# Nanobody mutations against a Pedobacter response regulator

The target was a response regulator from Pedobacter, possibly just one domain of the protein. Its binding site was made largely of loops, with helices alongside, and mixed charged and polar side chains with small hydrophobic patches.

Target sequence: MKRIIIVEDDEAISEATTLALEMSGHEVVVTNEVDSLFQLIYKFGPDIILMDYSIGNANGRKLCEEIKLELKYDNIKILLFSAAVSDESEFRNPLFKYFDGFVPKPYDLEDLLSKIDGQYEVN

Starting nanobody (VHH): QVQLVESGGGLVQPGGRLRLSCAASGFTGSFSVMQWYRQSPGTERELVAAIFIKSDDPDYGDSVKGRFTISRDNAKTTVYLEMNSLKPEDTATYYCSATGGDGRYWGRGTQVTVSS

Backbone model:
């Protein structure tokens, strides 16, 4: 069981993804705003954040970097959840170095669950 | 239907400048992200720059940061890549990409060659 924040402004995607992850035994919270995200991180204590690249008026890559530069959040895994980065070669760009992995949209459910459940190289 | 057309490529000397354009047509929705990629033969394609339509906030690959600028016109679906201080390593085919609600689209590319 993982505690997951989905940062997504497309309601259909976030609703479908929430249902899929909850059916797999995960606890899920959704936000589409930057201010809500930082408050949720503090109060919810996530294990994993699914972070879209484009989040309303915000750049998800820069948000990921900001979160990762805070030492108290070192244990949070942040996965890039995007339609604009679709394969490993694109994700290997150093621009995405603060992400722990990526989930392309549209996603394969088994691939998503595999990345949630334990694709960590580092403890 | 949706068509992305790159222009502005060419041959330039090291230290030179070029401006690439990507014009979108046939798109009935809106983009969320427009991107420039580049690829040389035998290599993986590399993200050069991205711009987010709602925030107008750019991202740059490390190899071009400080030298390249992505921008767009405010009323249109055209994006630009201003390339300054060009190096031989920038030699590649440059592709425009646009992502919207119904998928991701690519242009056919424009060649940039940086050579003495």
């Amino acid at each position: 069981m993982k505690r997951i924040i989905i940062v997504e402004d497309d309601e259909a995607i976030s609703e479908a993804t929430t249902l899929a992850l909850e059916m797999s035994g995960h606890e899920v919270v959704v936000t589409n705003e930057v201010d809500s995200l930082f408050q949720l991180i503090y109060k919810f204590g996530p294990d994993i954040i699914l972070m879209d690249y484009s989040i309303g008026n915000a750049n998800g890559r820069k948000l990921c970097e900001e979160i990762k530069l805070e030492l108290k959040y070192d244990n949070i895994k942040i996965l890039l959840f995007s339609a604009a980065v679709s394969d490993e070669s694109e994700f290997r760009n150093p621009l995405f170095k603060y992400f722990d992995g990526f989930v392309p949209k549209p996603y394969d459910l088994e691939d998503l669950l595999s990345k949630i459940d334990g694709q960590y190289e580092v403890n | 239907q949706v068509q992305l057309v790159e222009s502005g490529g060419g041959l330039v000397q090291p230290g030179g400048r070029l401006r690439l354009s990507c014009a979108a047509s046939g798109f009935t929705g809106s983009f969320s992200v427009m991107q420039w990629y580049r690829q040389s033969p035998g290599t993986e394609r590399e993200l050069v720059a991205a711009i987010f339509i709602k925030s107008d906030d750019p991202d740059y690959g490390d190899s071009v940061k400080g030298r390249f600028t992505i921008s767009r016109d405010n009323a249109k679906t055209t994006v630009y890549l201003e390339m300054n201080s060009l190096k031989p390593e920038d030699t590649a085919t440059y592709y425009c990409s646009a992502t919207g609600g119904d998928g991701r689209y690519w242009g056919r590319g424009t060649q940039v060659t940086v050579s003495s």

All structures and binding outcomes here were computed by a predictive model, not measured. Numbering runs sequentially along each chain rather than by an antibody scheme. Each round mutated the baseline, the best binder up to that point.

## Round 1: Asp59→Tyr

Binder Asp59, in CDR2, hydrogen-bonded to target Tyr53 and Asn59, packed against Arg61 and Leu95, and formed a salt bridge with Arg61. The binder bearing Asp59→Tyr was predicted to engage the target far less tightly than the baseline, which stayed. The variant could not be placed reliably. A bulky, neutral ring probably could not stand in for the carboxylate.

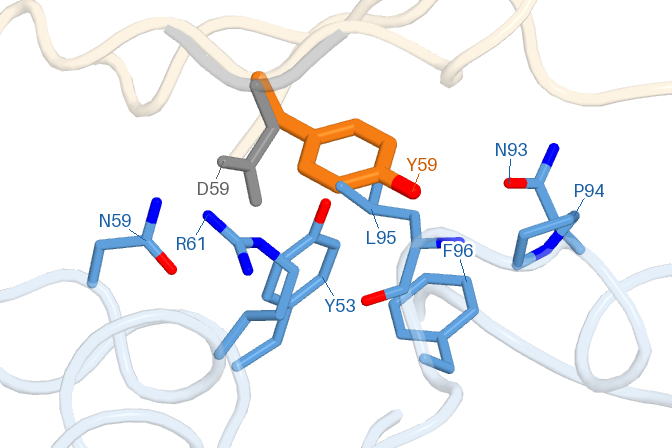
Asp59→Tyr laid onto the earlier pose near target Tyr53, Asn59 and Arg61, with the old side chain gray, the new orange and target residues blue. In every panel, a dashed line is a polar contact in that particular model; the text follows the consensus of the predictions, so the two can differ.

## Round 2: Pro58→Ala + Asp102→Ser

In the binder, CDR2 Pro58 grazed target Asn59 and Lys62, while CDR3 Asp102 had no steady partner. The pair made a far better predicted binder and became the baseline.

Ala58 still grazed target Lys62, and Ser102 brushed target Ile13, Ala83, Lys105 and Pro106. Binder Ala50 gained packing on target Tyr53, while binder Tyr37 lost its hydrogen bond to target Glu90. Removing proline may have relaxed CDR2, or shedding a charge may have let CDR3 approach; neither mutation was tested alone.

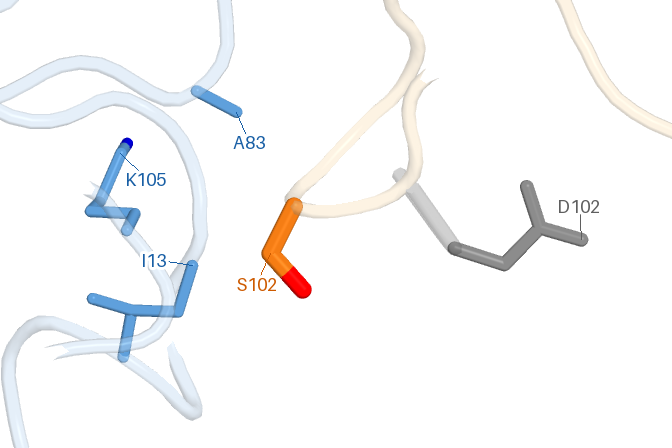
Asp102→Ser near target Ile13, Ala83 and Lys105, with the old binder laid onto the new pose.

## Round 3: Asp59→Tyr + Thr99→Ile

Binder Asp59 retained its network around target Arg61, and CDR3 Thr99 rested on target Ala83 and Ala84. With both mutations, the modelled hold on the target loosened sharply, and the baseline stood. No dependable pose emerged. Tyr59 had done as much alone, so little could be learned about Ile99.

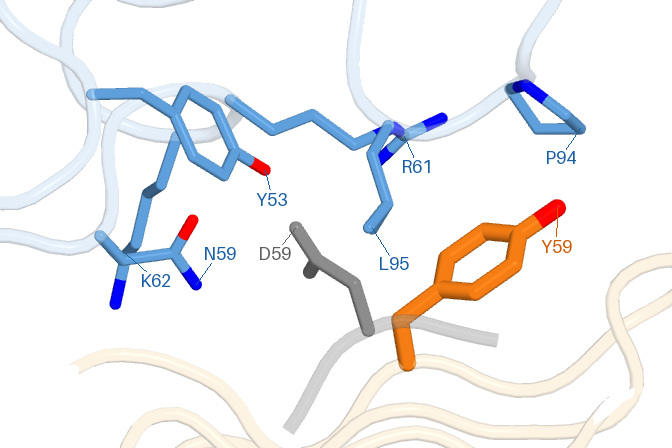
Asp59→Tyr near target Tyr53, Asn59 and Arg61.

## Round 4: Ser32→Asp + Ser102→Tyr

Binder Ser32, in CDR1, lightly touched target Ser54, and Ser102 skimmed target Ile13, Ala83, Lys105 and Pro106. This variant was computed to engage far less tightly and was dropped.

The pose shifted: Asp32 formed a salt bridge with target Lys115, Tyr102 packed on target Tyr120, and binder Lys54 left target Gly56. The tyrosine may have been too large for the original site, and the new contacts apparently did not compensate.

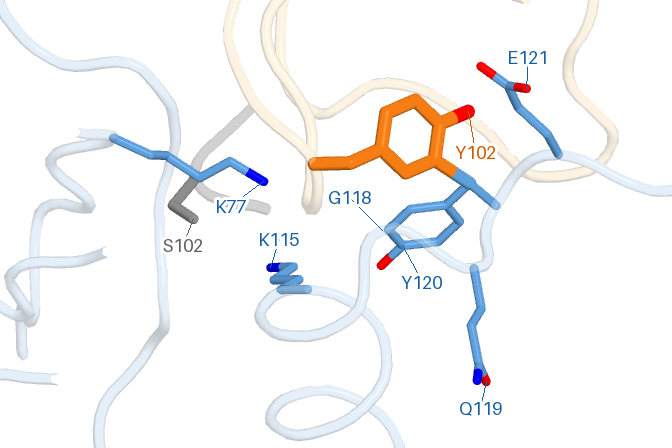
Ser102→Tyr near target Lys115, Gln119 and Tyr120, with the old binder laid onto the new pose.

## Round 5: Gly103→Thr

Binder Gly103, in CDR3, made no consistent target contact. Gly103→Thr gave a better predicted binder and was carried forward. The threonine only brushed target Ala83, but binder Tyr37 regained its hydrogen bond to target Glu90. Replacing flexible glycine may have steadied the loop.

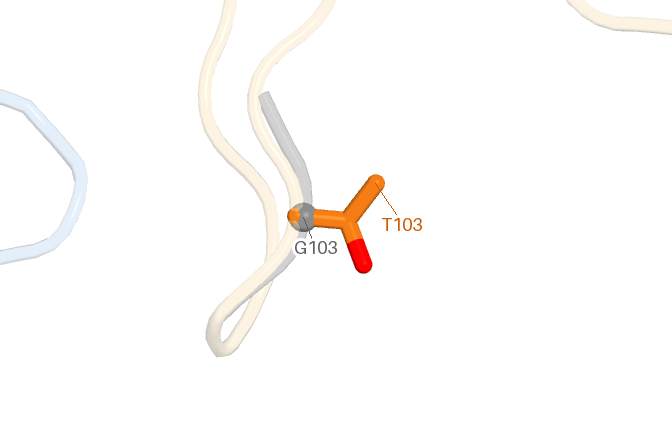
Gly103→Thr, with no target residue close enough to draw.

## Round 6: Ala50→Val

Binder Ala50, in CDR2, lay against target Tyr53. With valine, the predicted hold was essentially unchanged, and alanine stayed. Val50 packed on the same ring, while binder Arg45 lost its salt bridge to target Glu90. The extra bulk seemed to fit without adding anything.

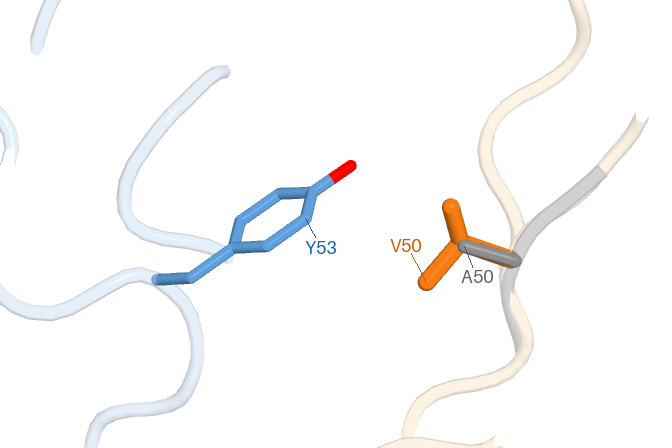
Ala50→Val beside target Tyr53.

## Round 7: Asp59→Tyr

In the updated baseline, binder Asp59 still contacted target Tyr53, Asn59, Arg61 and Leu95. The tyrosine variant was again predicted to engage far less tightly and was discarded. Its pose was uncertain, suggesting that the CDR3 change had not reduced the dependence on this aspartate.

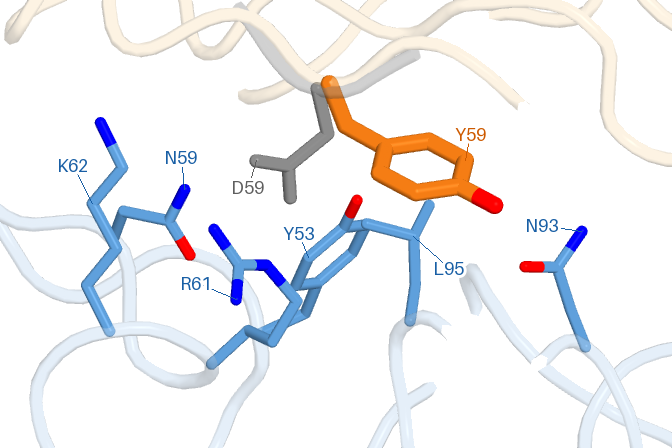
Asp59→Tyr laid onto the earlier pose near target Tyr53, Asn59 and Arg61.

## Round 8: Val33→Ile + Phe52→Ile

Binder Val33, in CDR1, just reached target Tyr53 and Ala84; CDR2 Phe52 packed on target Tyr53, Ser54 and Asn59. Together the mutations made a better predicted binder, which became the baseline.

Ile33 now packed on both its neighbours, and Ile52 added target Asn57 to phenylalanine's contacts. Binder Ser32 gained a backbone hydrogen bond to target Ser54, binder Lys54 packed on target Asn57, and binder Ser55 hydrogen-bonded to that asparagine's backbone. Lengthening one side chain and slimming the other probably seated the loops more closely, though the credit could not be divided.

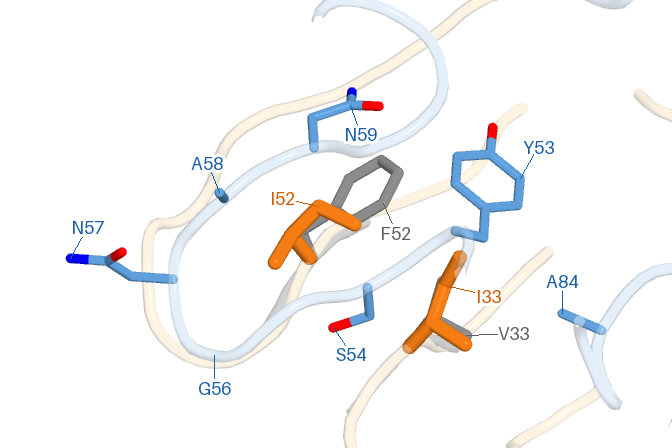
Val33→Ile + Phe52→Ile near target Tyr53, Ser54, Asn57 and Ala84.

## Round 9: Ile33→Lys + Ser55→Phe

Binder Ile33 sat against target Tyr53 and Ala84, while CDR2 Ser55 packed on target Asn57 and bonded to its backbone. With these mutations, the computed hold loosened greatly, leaving the baseline in place. No credible pose was found. Lysine brought charge to a hydrophobic contact, and phenylalanine replaced a hydroxyl with bulk; either could have been responsible.

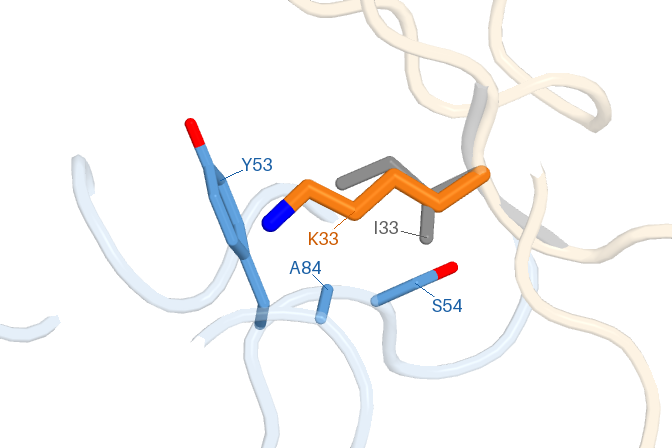
Ile33→Lys laid onto the earlier pose near target Tyr53, Ser54 and Ala84.

## Round 10: Arg104→Lys

Binder Arg104, in CDR3, packed on target Ala84, hydrogen-bonded to its backbone and to Ser86, and formed a salt bridge with Glu90. The lysine variant was predicted to engage about as tightly as the baseline and was not adopted. It kept everything except the Ser86 bond, suggesting that a long, positive side chain sufficed.

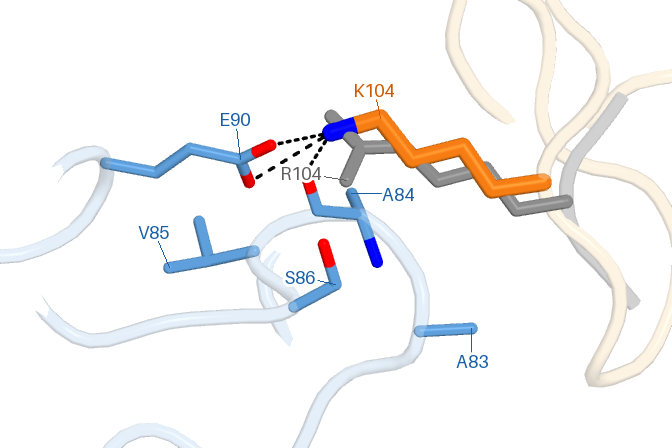
Arg104→Lys near target Ala84, Ser86 and Glu90.

## Round 11: Ile33→Thr + Arg104→Lys

Binder Ile33 packed on target Tyr53 and Ala84, and Arg104 engaged target Ala84, Ser86 and Glu90. The combination made a worse predicted binder and was set aside.

Thr33 merely grazed target Ser54 and Ala84, while Lys104 behaved as before. Binder Ser32 and Gln35 lost their hydrogen bonds to target Ser54 and Ala84, although binder Ser102 gained packing on target Lys105. Since Lys104 alone was neutral, the smaller, more polar threonine was the likely cause.

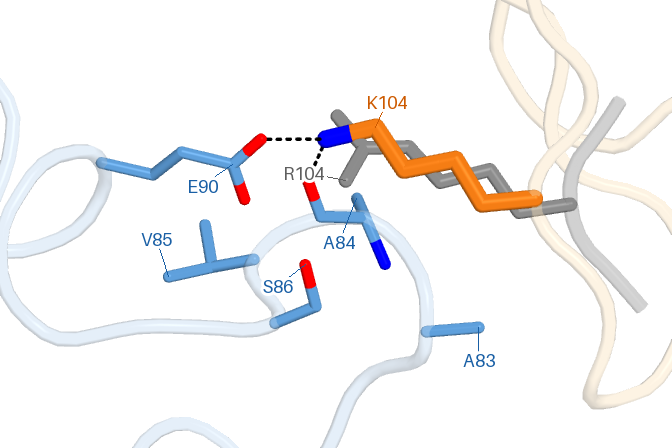
Arg104→Lys near target Ala84, Ser86 and Glu90.

## Round 12: Thr99→Val

Binder Thr99 rested on target Ala83. With valine, the modelled hold barely changed, so threonine remained. Val99 reached target Ala84 as well, but binder Ile33 lost its packing there. One contact appeared to replace another, and the hydroxyl seemed dispensable.

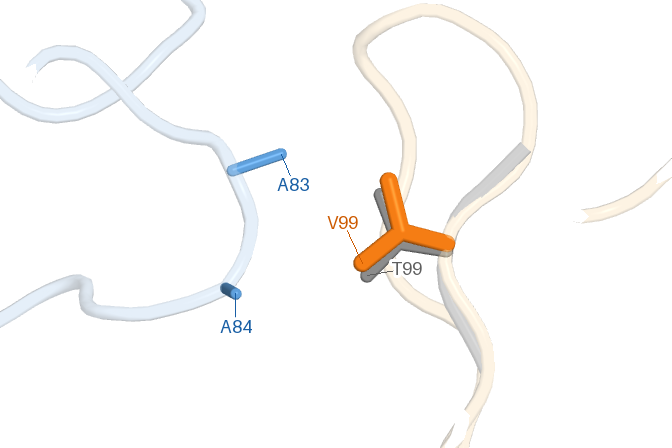
Thr99→Val beside target Ala83 and Ala84.

## Round 13: Phe31→Ile + Thr99→Val

Binder Phe31, in CDR1, had no regular partner, and Thr99 lay on target Ala83. This variant was expected to engage about as tightly as the baseline, which was retained. Ile31 also made no steady contact, and Val99 again took over target Ala84 from binder Ile33. Position 31 seemed to contribute little.

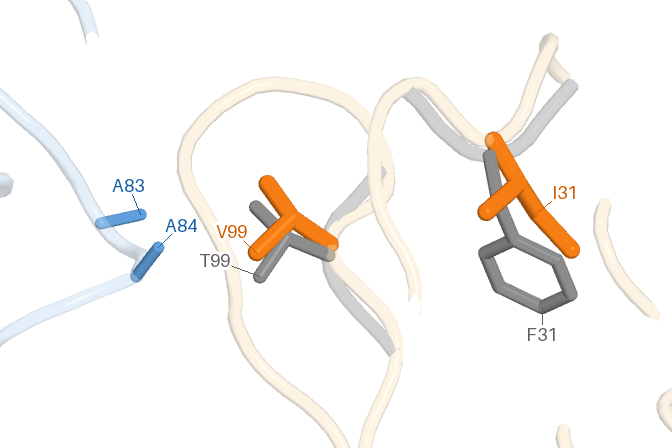
Phe31→Ile + Thr99→Val, shown with target Ala83 and Ala84.

## Round 14: Asp57→Asn

Binder Asp57, in CDR2, packed against target Lys62 and formed a salt bridge with it. Asp57→Asn was predicted to be a neutral change and was not kept. The amide packed on and hydrogen-bonded to target Asn59 and Lys62, plausibly offsetting the lost salt bridge. Binder Glu44 lost its packing on target Ser89.

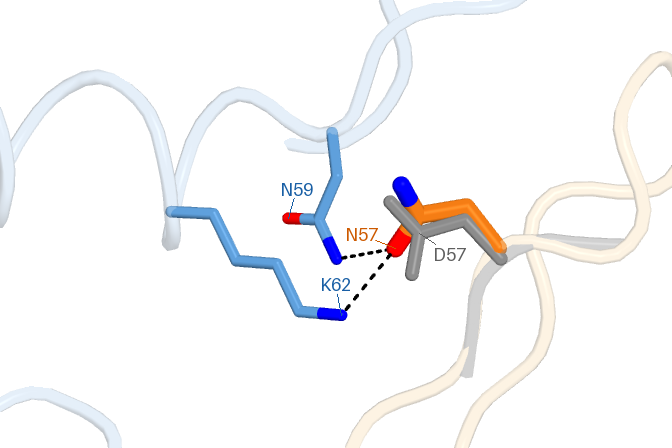
Asp57→Asn beside target Asn59 and Lys62.

## Round 15: Ser32→Asp + Thr103→Asn

Binder Ser32 bonded through its backbone to target Ser54, and Thr103 brushed target Ala83. With both replaced, the predicted hold was about the same, and the baseline stayed.

Both contacts survived, presumably because neither needed a particular side chain, and binder Ser102 gained packing on target Lys105. Tolerance of Asp32 here pointed toward Tyr102 as the problem in round 4, though the baselines differed.

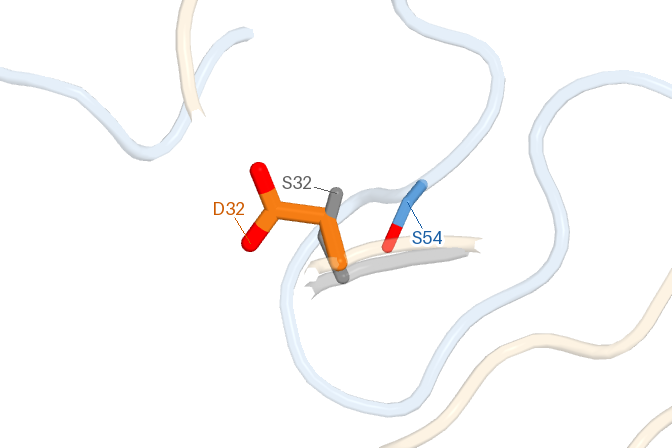
Ser32→Asp beside target Ser54.

## Round 16: Ala50→Ser + Asp59→Pro

Binder Ala50 now only skimmed target Tyr53, while Asp59 held target Tyr53, Asn59, Arg61 and Leu95. The double mutant was computed to engage far less tightly and was dropped. It had no trustworthy pose. Proline removed the carboxylate and constrained the backbone, making it the likelier cause, although Ser50 was never tested alone.

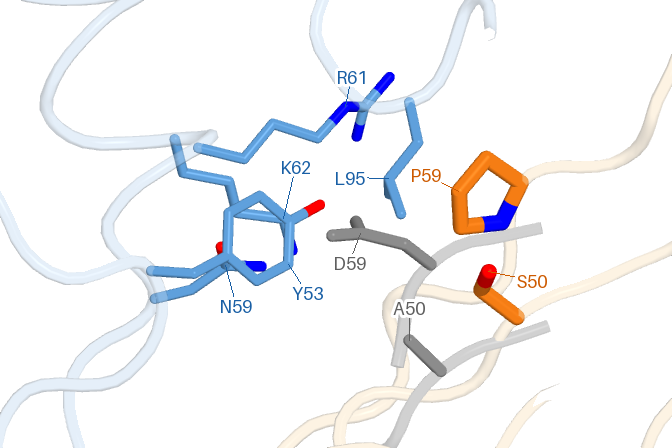
Ala50→Ser + Asp59→Pro near target Tyr53, Asn59 and Arg61.

## Round 17: Ser55→Asn + Asp59→Glu

Binder Ser55 contacted target Asn57, and Asp59 made its usual bonds to target Tyr53, Asn59 and Arg61. The pair gave a worse predicted binder and was not retained.

Both new residues reproduced the old contacts, and binder Asp57 gained a hydrogen bond to target Asn59. However, binder Ser32 and Ala58 lost backbone hydrogen bonds to target Ser54 and Lys62, and binder Lys54 left target Asn57. The preserved charge probably maintained the pose, while either longer side chain may have nudged the loops outward.

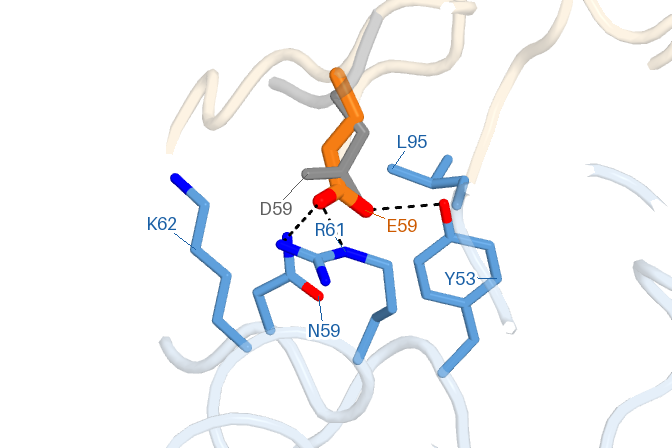
Asp59→Glu near target Tyr53, Asn59 and Arg61.

## Round 18: Asp57→Asn + Asp59→Ser

Binder Asp57 and Asp59 formed salt bridges with target Lys62 and Arg61, respectively. With both mutations, the modelled hold loosened drastically, and the baseline stood. The binder's placement became unreliable. Asp57→Asn alone had been neutral, which implicated the short, uncharged Ser59, although losing both charges may have compounded the effect.

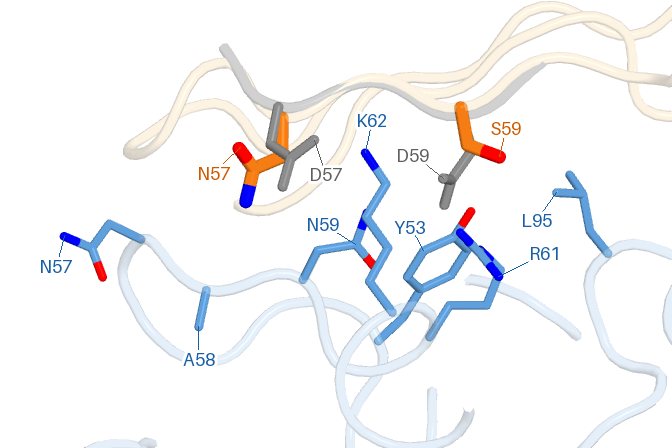
Asp57→Asn + Asp59→Ser laid onto the earlier pose near target Asn59, Arg61 and Lys62.

## Round 19: Ile52→Ser + Lys54→His

Binder Ile52 packed on target Tyr53, Ser54, Asn57 and Asn59, and its CDR2 neighbour Lys54 on target Gly56 and Asn57. This variant was predicted to engage far less tightly and was discarded.

Ser52 and His54 made only glancing contacts with that loop. Binder Ser55 lost its hydrogen bond to target Asn57, and binder Glu44 its packing on target Ser89. The shorter side chains probably left the surface underfilled, with their separate effects unknown.

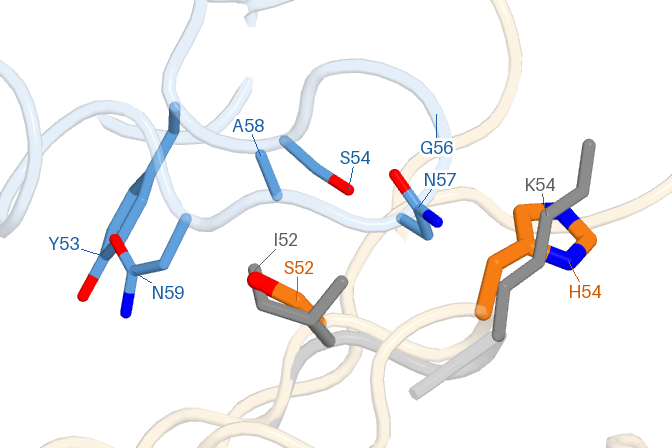
Ile52→Ser + Lys54→His near target Tyr53, Ser54, Gly56 and Asn57.

## The best design and what the target favors

The best design came from round 8 and carried Val33→Ile + Phe52→Ile + Pro58→Ala + Asp102→Ser + Gly103→Thr. It was predicted to bind far better than the starting nanobody, with a confidently modelled interface.

Final sequence: QVQLVESGGGLVQPGGRLRLSCAASGFTGSFSIMQWYRQSPGTERELVAAIIIKSDDADYGDSVKGRFTISRDNAKTTVYLEMNSLKPEDTATYYCSATGGSTRYWGRGTQVTVSS

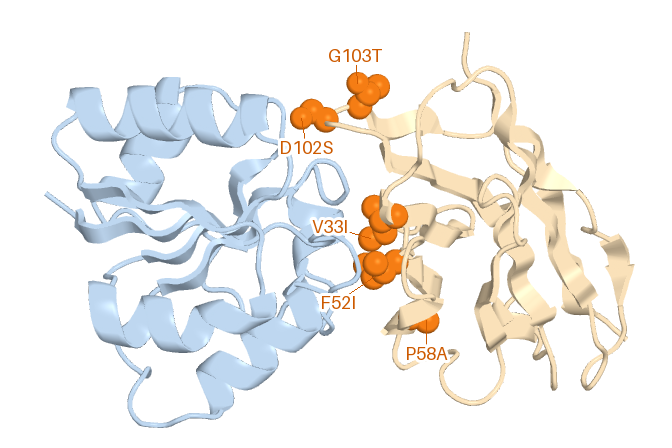
The final complex, with the target pale blue, the binder pale orange and side chains differing from the start as orange spheres.

Above all, the predictions favored aspartate at binder position 59, facing target Tyr53, Asn59 and Arg61; only glutamate also preserved a pose. They favored isoleucines at binder 33 and 52 around target Tyr53, with Lys54 and Ser55 along the adjoining target loop. Arginine or lysine served at binder 104, opposite target Ala84 and Glu90, and aspartate or asparagine at 57, opposite target Lys62.

Binder Ala58 and Ser102 were favored as a pair, and threonine over glycine at 103. Binder Gln35, Tyr37, Glu44 and Leu47 also supported the interface but were never varied, while positions 31, 32, 50 and 99 tolerated some substitutions. The predictions argued against removing the charge at binder 59 and, less certainly because the mutations came in pairs, against polar or charged residues at 33 and 52 and aromatic rings at 55 and 102.